# Substitutions in a minibinder against a Coemansia SCP domain protein

The starting design was a 70-residue minibinder set against an SCP domain-containing protein from Coemansia. All structures and binding changes described here were computed, not observed.

Target: MYIYYTLLFFTASVVTAVVSSDTQYDLLYSLYTMRQLQGSDVKALWSSDAANASAQALAMIINAVHFEQSALPVAIDVGSSQALVSFGSDITSALQLWSSDSASTKAIIQPKYTTTGLGNSGQYWVLVLSTN

Starting design: NSEEEKEEFFIIVSSDGKIQPIRVTLTPEQAAKLDPEMIEQMKEVFKNLGAKNFEIVPPEELEAAIAELQ

The predicted pose of the binder on its target:
């Protein structure tokens, strides 16, 4: 039975309409590069519809309340997942902020994460890192 | 401090053994958008990410809120 896959796919399709597949690919390649520098034990991350939906929903909320830009980037660690929040006009700007932030970089390279998702609203970007 | 100054709040996200306060600074217009429906949406997002507790508190309540979660 694949009903829950259908619901996750529907949710991801609705939420990820803002972030293009090309942007997702550029993200995955950049994350792979960062993780590979840590050694062979750190696997590539896979895009997840659930992670994309969560990242997009959070990005929309953060944009609606206008998180203070000077407080970004921030890494929100909830154990099995992390949500990294950044600010930028494009994904490249957002990645530069995460790459220069020790908490964000530390989260990105953690071996336990296997999946990721990306959301964007206005100039806010959210990266979700998750275990299965 | 005037009513026109930005208001500070802390969003407290917690999970098993981890409590993370997040500082948020909002204008009164922005704070008005943080209504019960928006708070419930934010709570649901963090719940789906694995959080056990979600609170929004003013700065003077931060230490007490953290202590209650420990």
């Amino acid at each position: 039975m694949y009903i829950y896959y259908t619901l996750l796919f529907f949710t991801a399709s609705v939420v990820t309409a803002v972030v293009s597949s090309d942007t997702q690919y550029d993200l995955l390649y950049s994350l792979y590069t960062m993780r590979q520098l840590q050694g062979s034990d750190v696997k590539a991350l896979w895009s997840s519809d659930a992670a994309n939906a969560s990242a997009q929903a959070l990005a929309m909320i953060i944009n609606a309340v206008h998180f203070e830009q000077s407080a970004l980037p921030v890494a929100i660690d909830v154990g099995s997942s992390q949500a990294l929040v950044s600010f930028g006009s494009d994904i490249t700007s957002a990645l530069q902020l995460w790459s220069s932030d020790s908490a964000s970089t530390k989260a990105i390279i953690q071996p336990k994460y296997t999946t990721t998702g990306l959301g964007n609203s206005g100039q806010y970007w959210v990266l979700v890192l998750s275990t299965n | 401090n005037s009513e026109e100054e930005k208001e500070e709040f802390f969003i407290i996200v917690s999970s098993d053994g981890k409590i993370q306060p997040i500082r948020v600074t909002l204008t009164p217009e922005q704070a008005a958008k943080l209504d019960p429906e928006m708070i419930e949406q934010m709570k649901e997002v963090f719940k789906n990410l694995g959080a056990k507790n979600f609170e929004i508190v003013p700065p003077e309540e931060l230490e007490a809120a953290i202590a209650e979660l420990q």

The binder presented two strands and a helix. On the strands, S15 and Q20 hydrogen-bonded to the backbone of target A75, D77 and V78, K18 formed a salt bridge with target D77, and I11, I22 and V24 gathered around target F67. On the helix, M38 and M42 met target I61, F46 rested on target L58 and I76, and L49 lay against target S54 and V128.

Each variant was made from the best design so far, the baseline, and compared with it.

## V13T and M42Y

Under V13T and M42Y, the interface was predicted to become much weaker, and no reliable pose emerged. V13 had grazed target I76 and V78, while M42 had lain against target I61. Both substitutions brought hydroxyl groups to nonpolar surfaces, a possible cost, though their effects could not be separated.

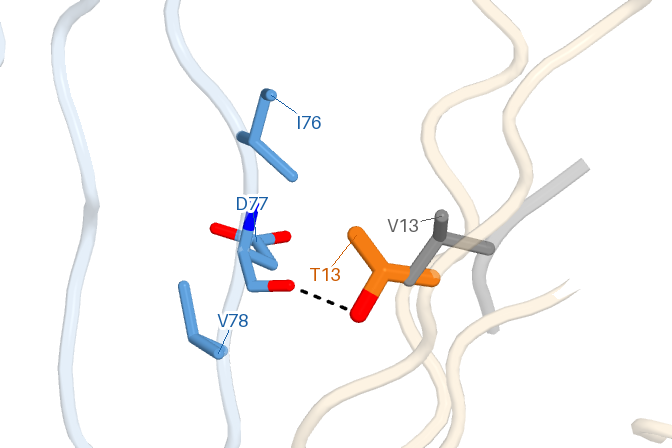
V13T near target I76, D77 and V78, with the old side chain gray, the new one orange and target residues blue. Dashes in these pictures mark polar contacts in a single prediction; the description keeps to bonds found in a majority of the models.

## K18P and L49M

The short version for K18P and L49M: worse predicted binding. The variant could not be placed with confidence. Proline removed the charge that had paired with target D77, along with a backbone NH in a strand. Methionine replaced the compact leucine beside target S54 and V128 with a more flexible chain. Either could have contributed.

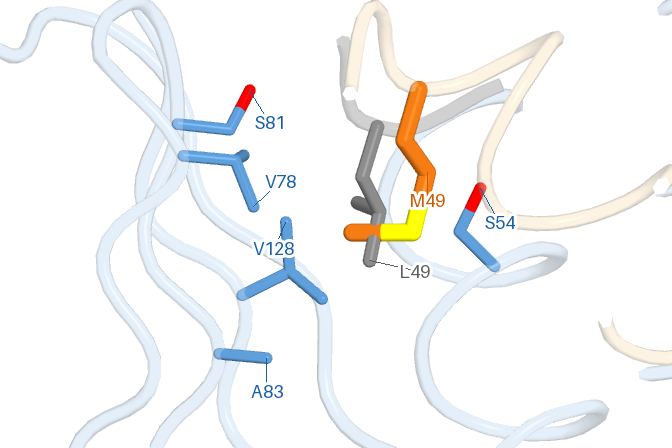
L49M laid onto the earlier pose, near target S54, S81 and V128.

## L34V and L49F

What the L34V/L49F variant did to predicted binding, relative to the baseline, was reduce it sharply, leaving no dependable pose. L34 had only brushed target V65, whereas L49 had both nestled against the target and hydrogen-bonded through its backbone to target S81. A ring may have been too bulky there, but L34V was not excluded.

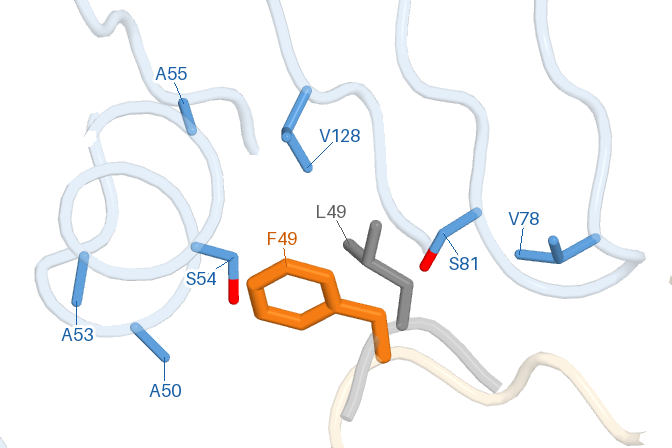
L49F laid onto the earlier pose, near target S54, V78, S81 and V128.

## I12V and Q20R

With I12V and Q20R, the modelled interface became stronger, and this variant became the baseline. Position 12 made no lasting target contact with either side chain. Q20 had hydrogen-bonded to the backbone of target A75 and D77; arginine kept the D77 bond and took over the salt bridge from binder K18. Binder L26 also gained contact with target F67, and binder K33 and L34 with target V65. Arginine's fit with the acidic residue was a plausible explanation, although it was not tested alone.

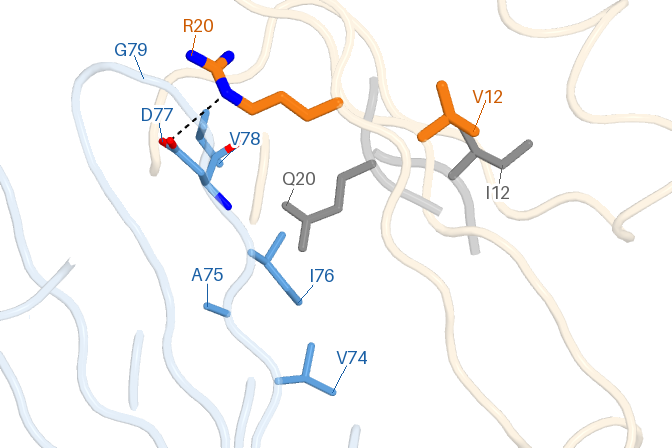
Q20R and I12V, with target A75, I76, D77 and V78.

## V13I

The short version for V13I: better predicted binding, so it was carried forward. Valine and isoleucine both lay against target V78 from the binder's first strand, and no new partner appeared. Isoleucine's extra carbon presumably filled the nonpolar space more fully while keeping the branched shape that suits a strand.

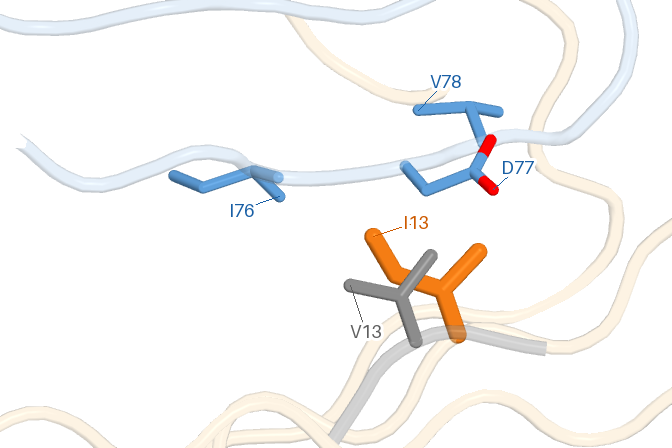
V13I beside target I76, D77 and V78.

## L26M and F46Y

What L26M and F46Y did to computed binding was lower it greatly, and the pose shifted. Position 26 moved from target F67 to V65. F46 had spanned target L58, I76 and V78, but tyrosine retained only L58, and binder S15 lost its hydrogen bond to target V78. The added hydroxyl may have been hard to bury in this hydrophobic patch, though L26M could share the blame.

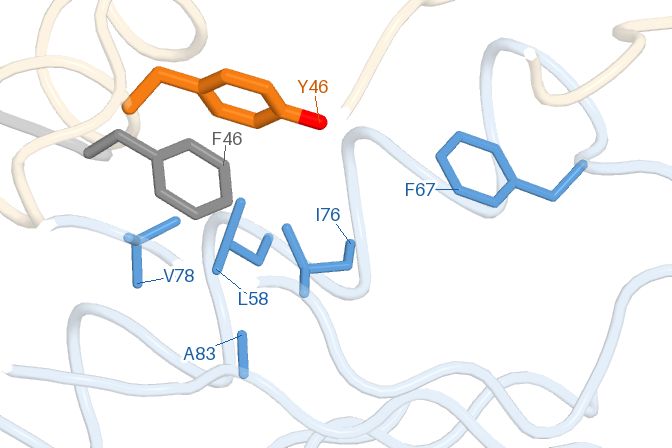
F46Y among target L58, F67, I76 and V78.

## L34V and L49K

Under L34V and L49K, the interface was expected to weaken, and the binder adopted a different pose. Position 34 left target V65 for A53, S54 and A57, while position 49 left target S54, S81 and V128 for F67. Methionine, phenylalanine and lysine had now all appeared at position 49 in poorer variants, suggesting a preference for leucine's shape, although each came with another substitution.

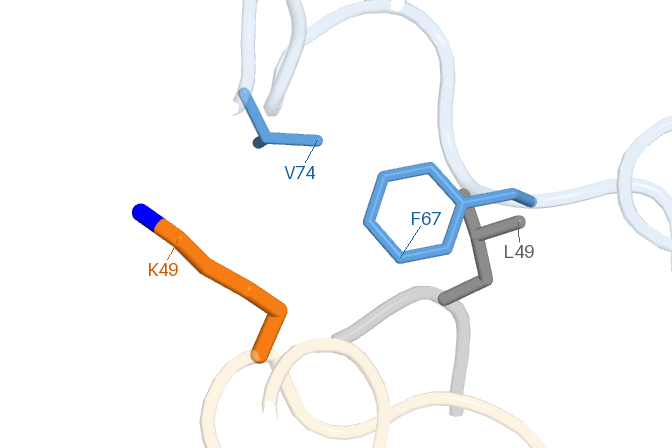
L49K near target F67 and V74, with the old binder laid onto the new pose.

## L26M and M42N

The short version for L26M and M42N: much worse modelled binding, with no trustworthy pose. L26 had rested on target F67 and M42 on target I61. Short, polar asparagine seemed a poor partner for isoleucine, but L26M had also featured in an earlier large loss.

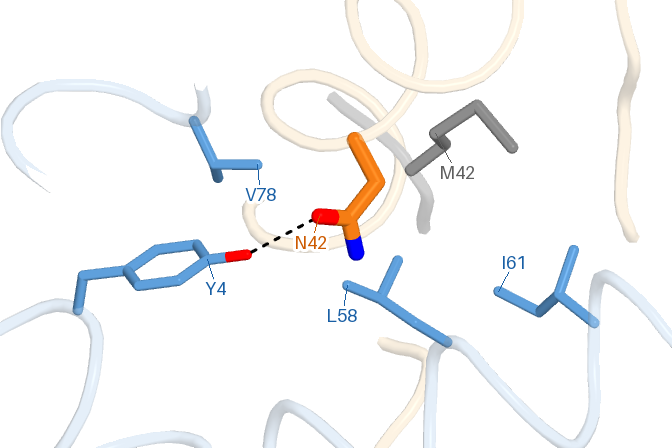
M42N near target L58, I61 and V78.

## M42I

What M42I did to predicted binding, relative to the baseline, was reduce it. The binder settled differently, with isoleucine only skimming target I61 and V65. Being nonpolar was evidently not enough at this helix position. Methionine's long, unbranched chain probably reached target I61 in a way that isoleucine, asparagine and tyrosine could not match.

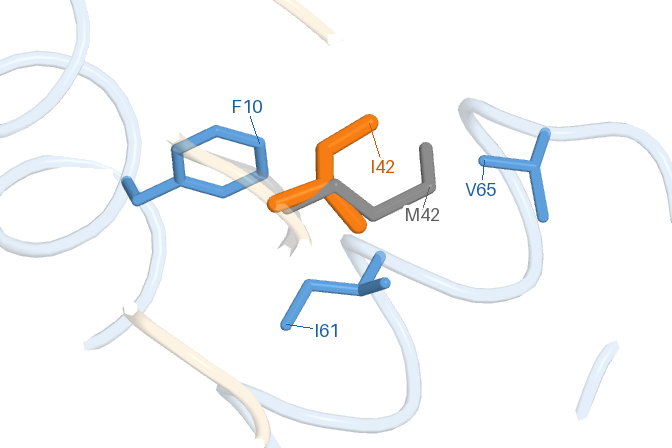
M42I near target I61 and V65, with the old binder laid onto the new pose.

## R20Y and Q30K

With R20Y and Q30K, the computed interface became weaker and the pose shifted. Tyrosine lay along target I76 and D77 and hydrogen-bonded to the D77 backbone, while the salt bridge reverted to binder K18. Lysine at loop position 30 bonded to target H66 but lost glutamine's contacts with target F67 and E68. If the loss arose at position 20, K18 was an incomplete replacement for arginine.

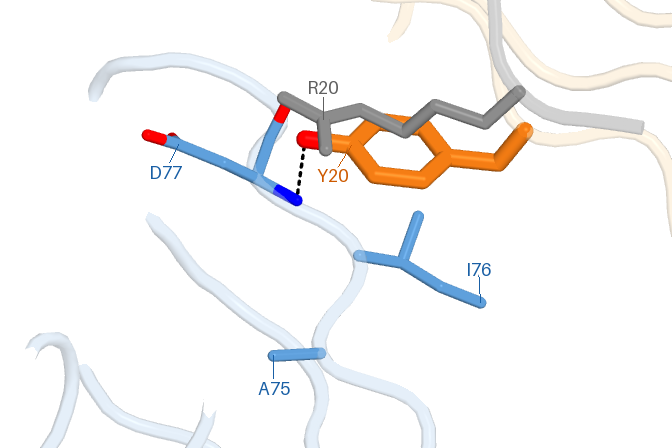
R20Y near target A75, I76 and D77, with the old binder laid onto the new pose.

## R20F and K33W

The short version for R20F and K33W: far worse predicted binding. No convincing pose was found. Phenylalanine could not pair with target D77, and tryptophan put a large ring where the loop lysine had touched target V65. The result again fitted a preference for arginine at position 20, without isolating it.

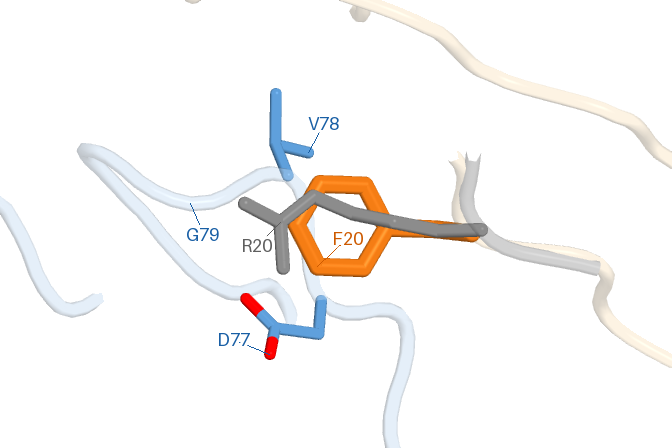
R20F laid onto the earlier pose, near target D77, V78 and G79.

## I13Y

What I13Y did to modelled binding was weaken it. Tyrosine left target V78 for V74 and I76. Binder V45 gained contacts with target L58 and I61, while binder K33 lost target V65. Together with the valine and threonine designs, this suggested that position 13 favored a medium-sized aliphatic group directed at target V78.

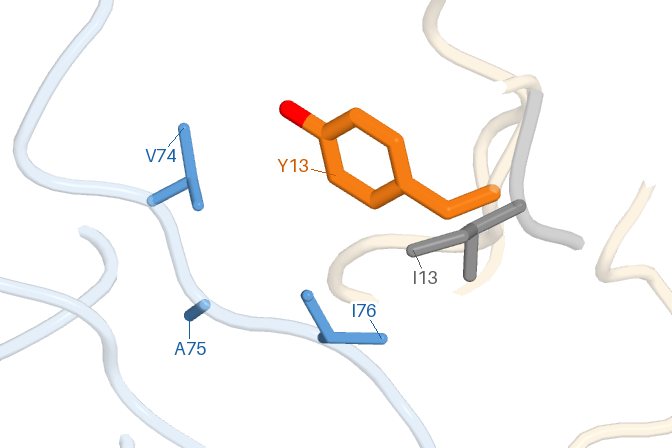
I13Y near target V74, A75 and I76, with the old binder laid onto the new pose.

## K33D and M38L

Under K33D and M38L, the interface was predicted to become weaker. Aspartate exchanged lysine's contact with target V65 for a hydrogen bond to target H66. At position 38, methionine had lain on target I61, whereas leucine only grazed target A64 and V65. The new hydrogen bond apparently did not make up for the looser packing.

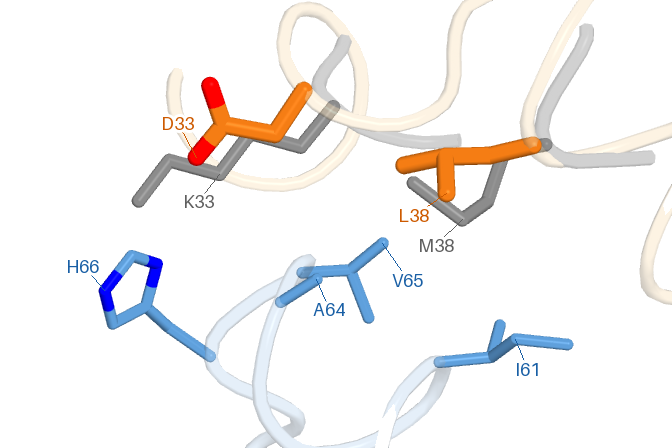
K33D and M38L near target I61, A64, V65 and H66.

## D16E and L26V

The short version for D16E and L26V: poorer computed binding. The longer glutamate reached from its loop to target G79 and hydrogen-bonded to the backbone of target S80, both of which aspartate had scarcely touched. Valine still met target F67. The contacts did not explain the loss, though the smaller valine may have covered the ring less well.

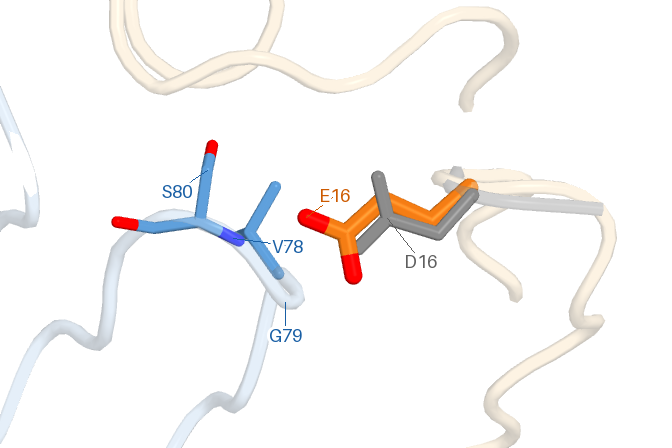
D16E beside target V78, G79 and S80.

## Q30D and M38L

What Q30D and M38L did to predicted binding was improve it, and both entered the baseline. Aspartate gave up glutamine's contacts with target H66, F67 and E68, while leucine left target I61 and this time settled against A64 and V65. Binder T25 gained a backbone-to-backbone hydrogen bond with target E68 and contact with target A71. Releasing Q30 may have let the strand sit closer. M38L had now accompanied both a loss and a gain, so its own contribution remained uncertain.

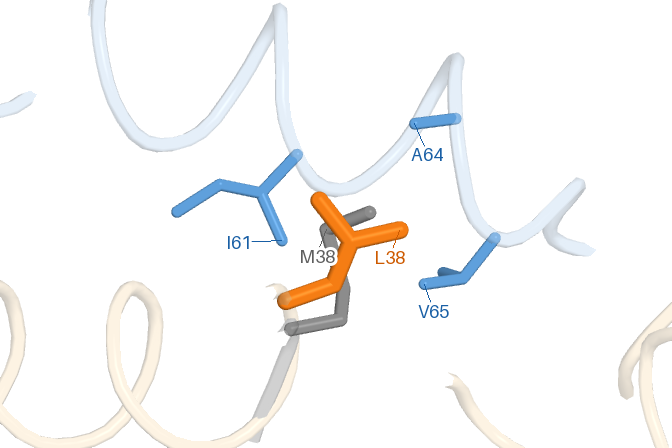
M38L near target I61, A64 and V65.

## R23E and E29D

With R23E and E29D, the interface was expected to strengthen, and both were kept. Position 23, on the second strand, only brushed target V74 before and after. Position 29 lost a marginal touch on target H66, and binder T27 no longer packed against target E68. These contacts did not account for the gain.

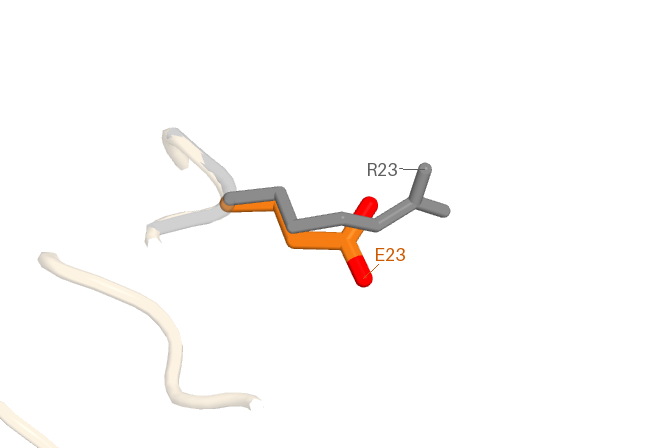
R23E, with no target residue close enough to be drawn.

## I11P and V24M

The short version for I11P and V24M: binding was predicted to be much weaker, and there was no credible pose. I11 had lain against target I76 and V24 against target F67. Proline may have disrupted the first strand, and methionine may have crowded the aromatic contact, but neither was tested alone.

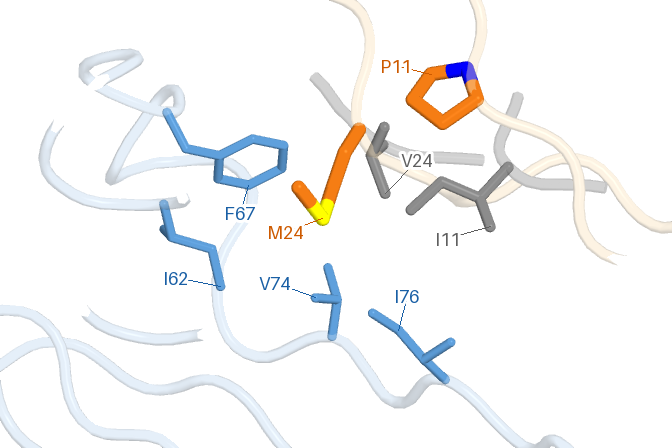
V24M and I11P near target I62, F67, V74 and I76.

## What the target asked of a binder

The best design carried I12V, V13I, Q20R, R23E, E29D, Q30D and M38L. Its interface was modelled with confidence, and it was predicted to bind far better than the start.

Final design: NSEEEKEEFFIVISSDGKIRPIEVTLTPDDAAKLDPELIEQMKEVFKNLGAKNFEIVPPEELEAAIAELQ

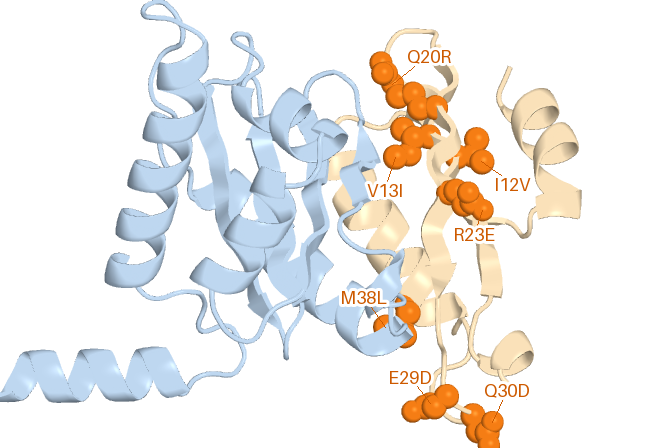
The final complex, with the target pale blue, the binder pale orange and side chains that differ from the start as orange spheres.

The predictions favored a broad hydrophobic face with closely matched shapes. On the binder's strands, branched aliphatic residues covered the target: I11 and I22 on target I76, I13 on target V78, and V24 and L26 on target F67. The helix supplied L38 for target A64 and V65, flexible M42 for target I61, F46 for target L58, I76 and V78, and L49 for target S54 and V128.

Polar contacts completed the favored arrangement. Binder R20 offered a positive charge to target D77, and binder S15, T25, T27 and L49 hydrogen-bonded to target V78, E68, H66 and S81, respectively.

The clearest things to avoid, in predicted terms, were tyrosine at binder position 13 and isoleucine at 42, each tested alone. Paired substitutions also argued, less directly, against strand prolines, polar groups in the hydrophobic face, aromatic rings at position 20, and replacing L26 or L49.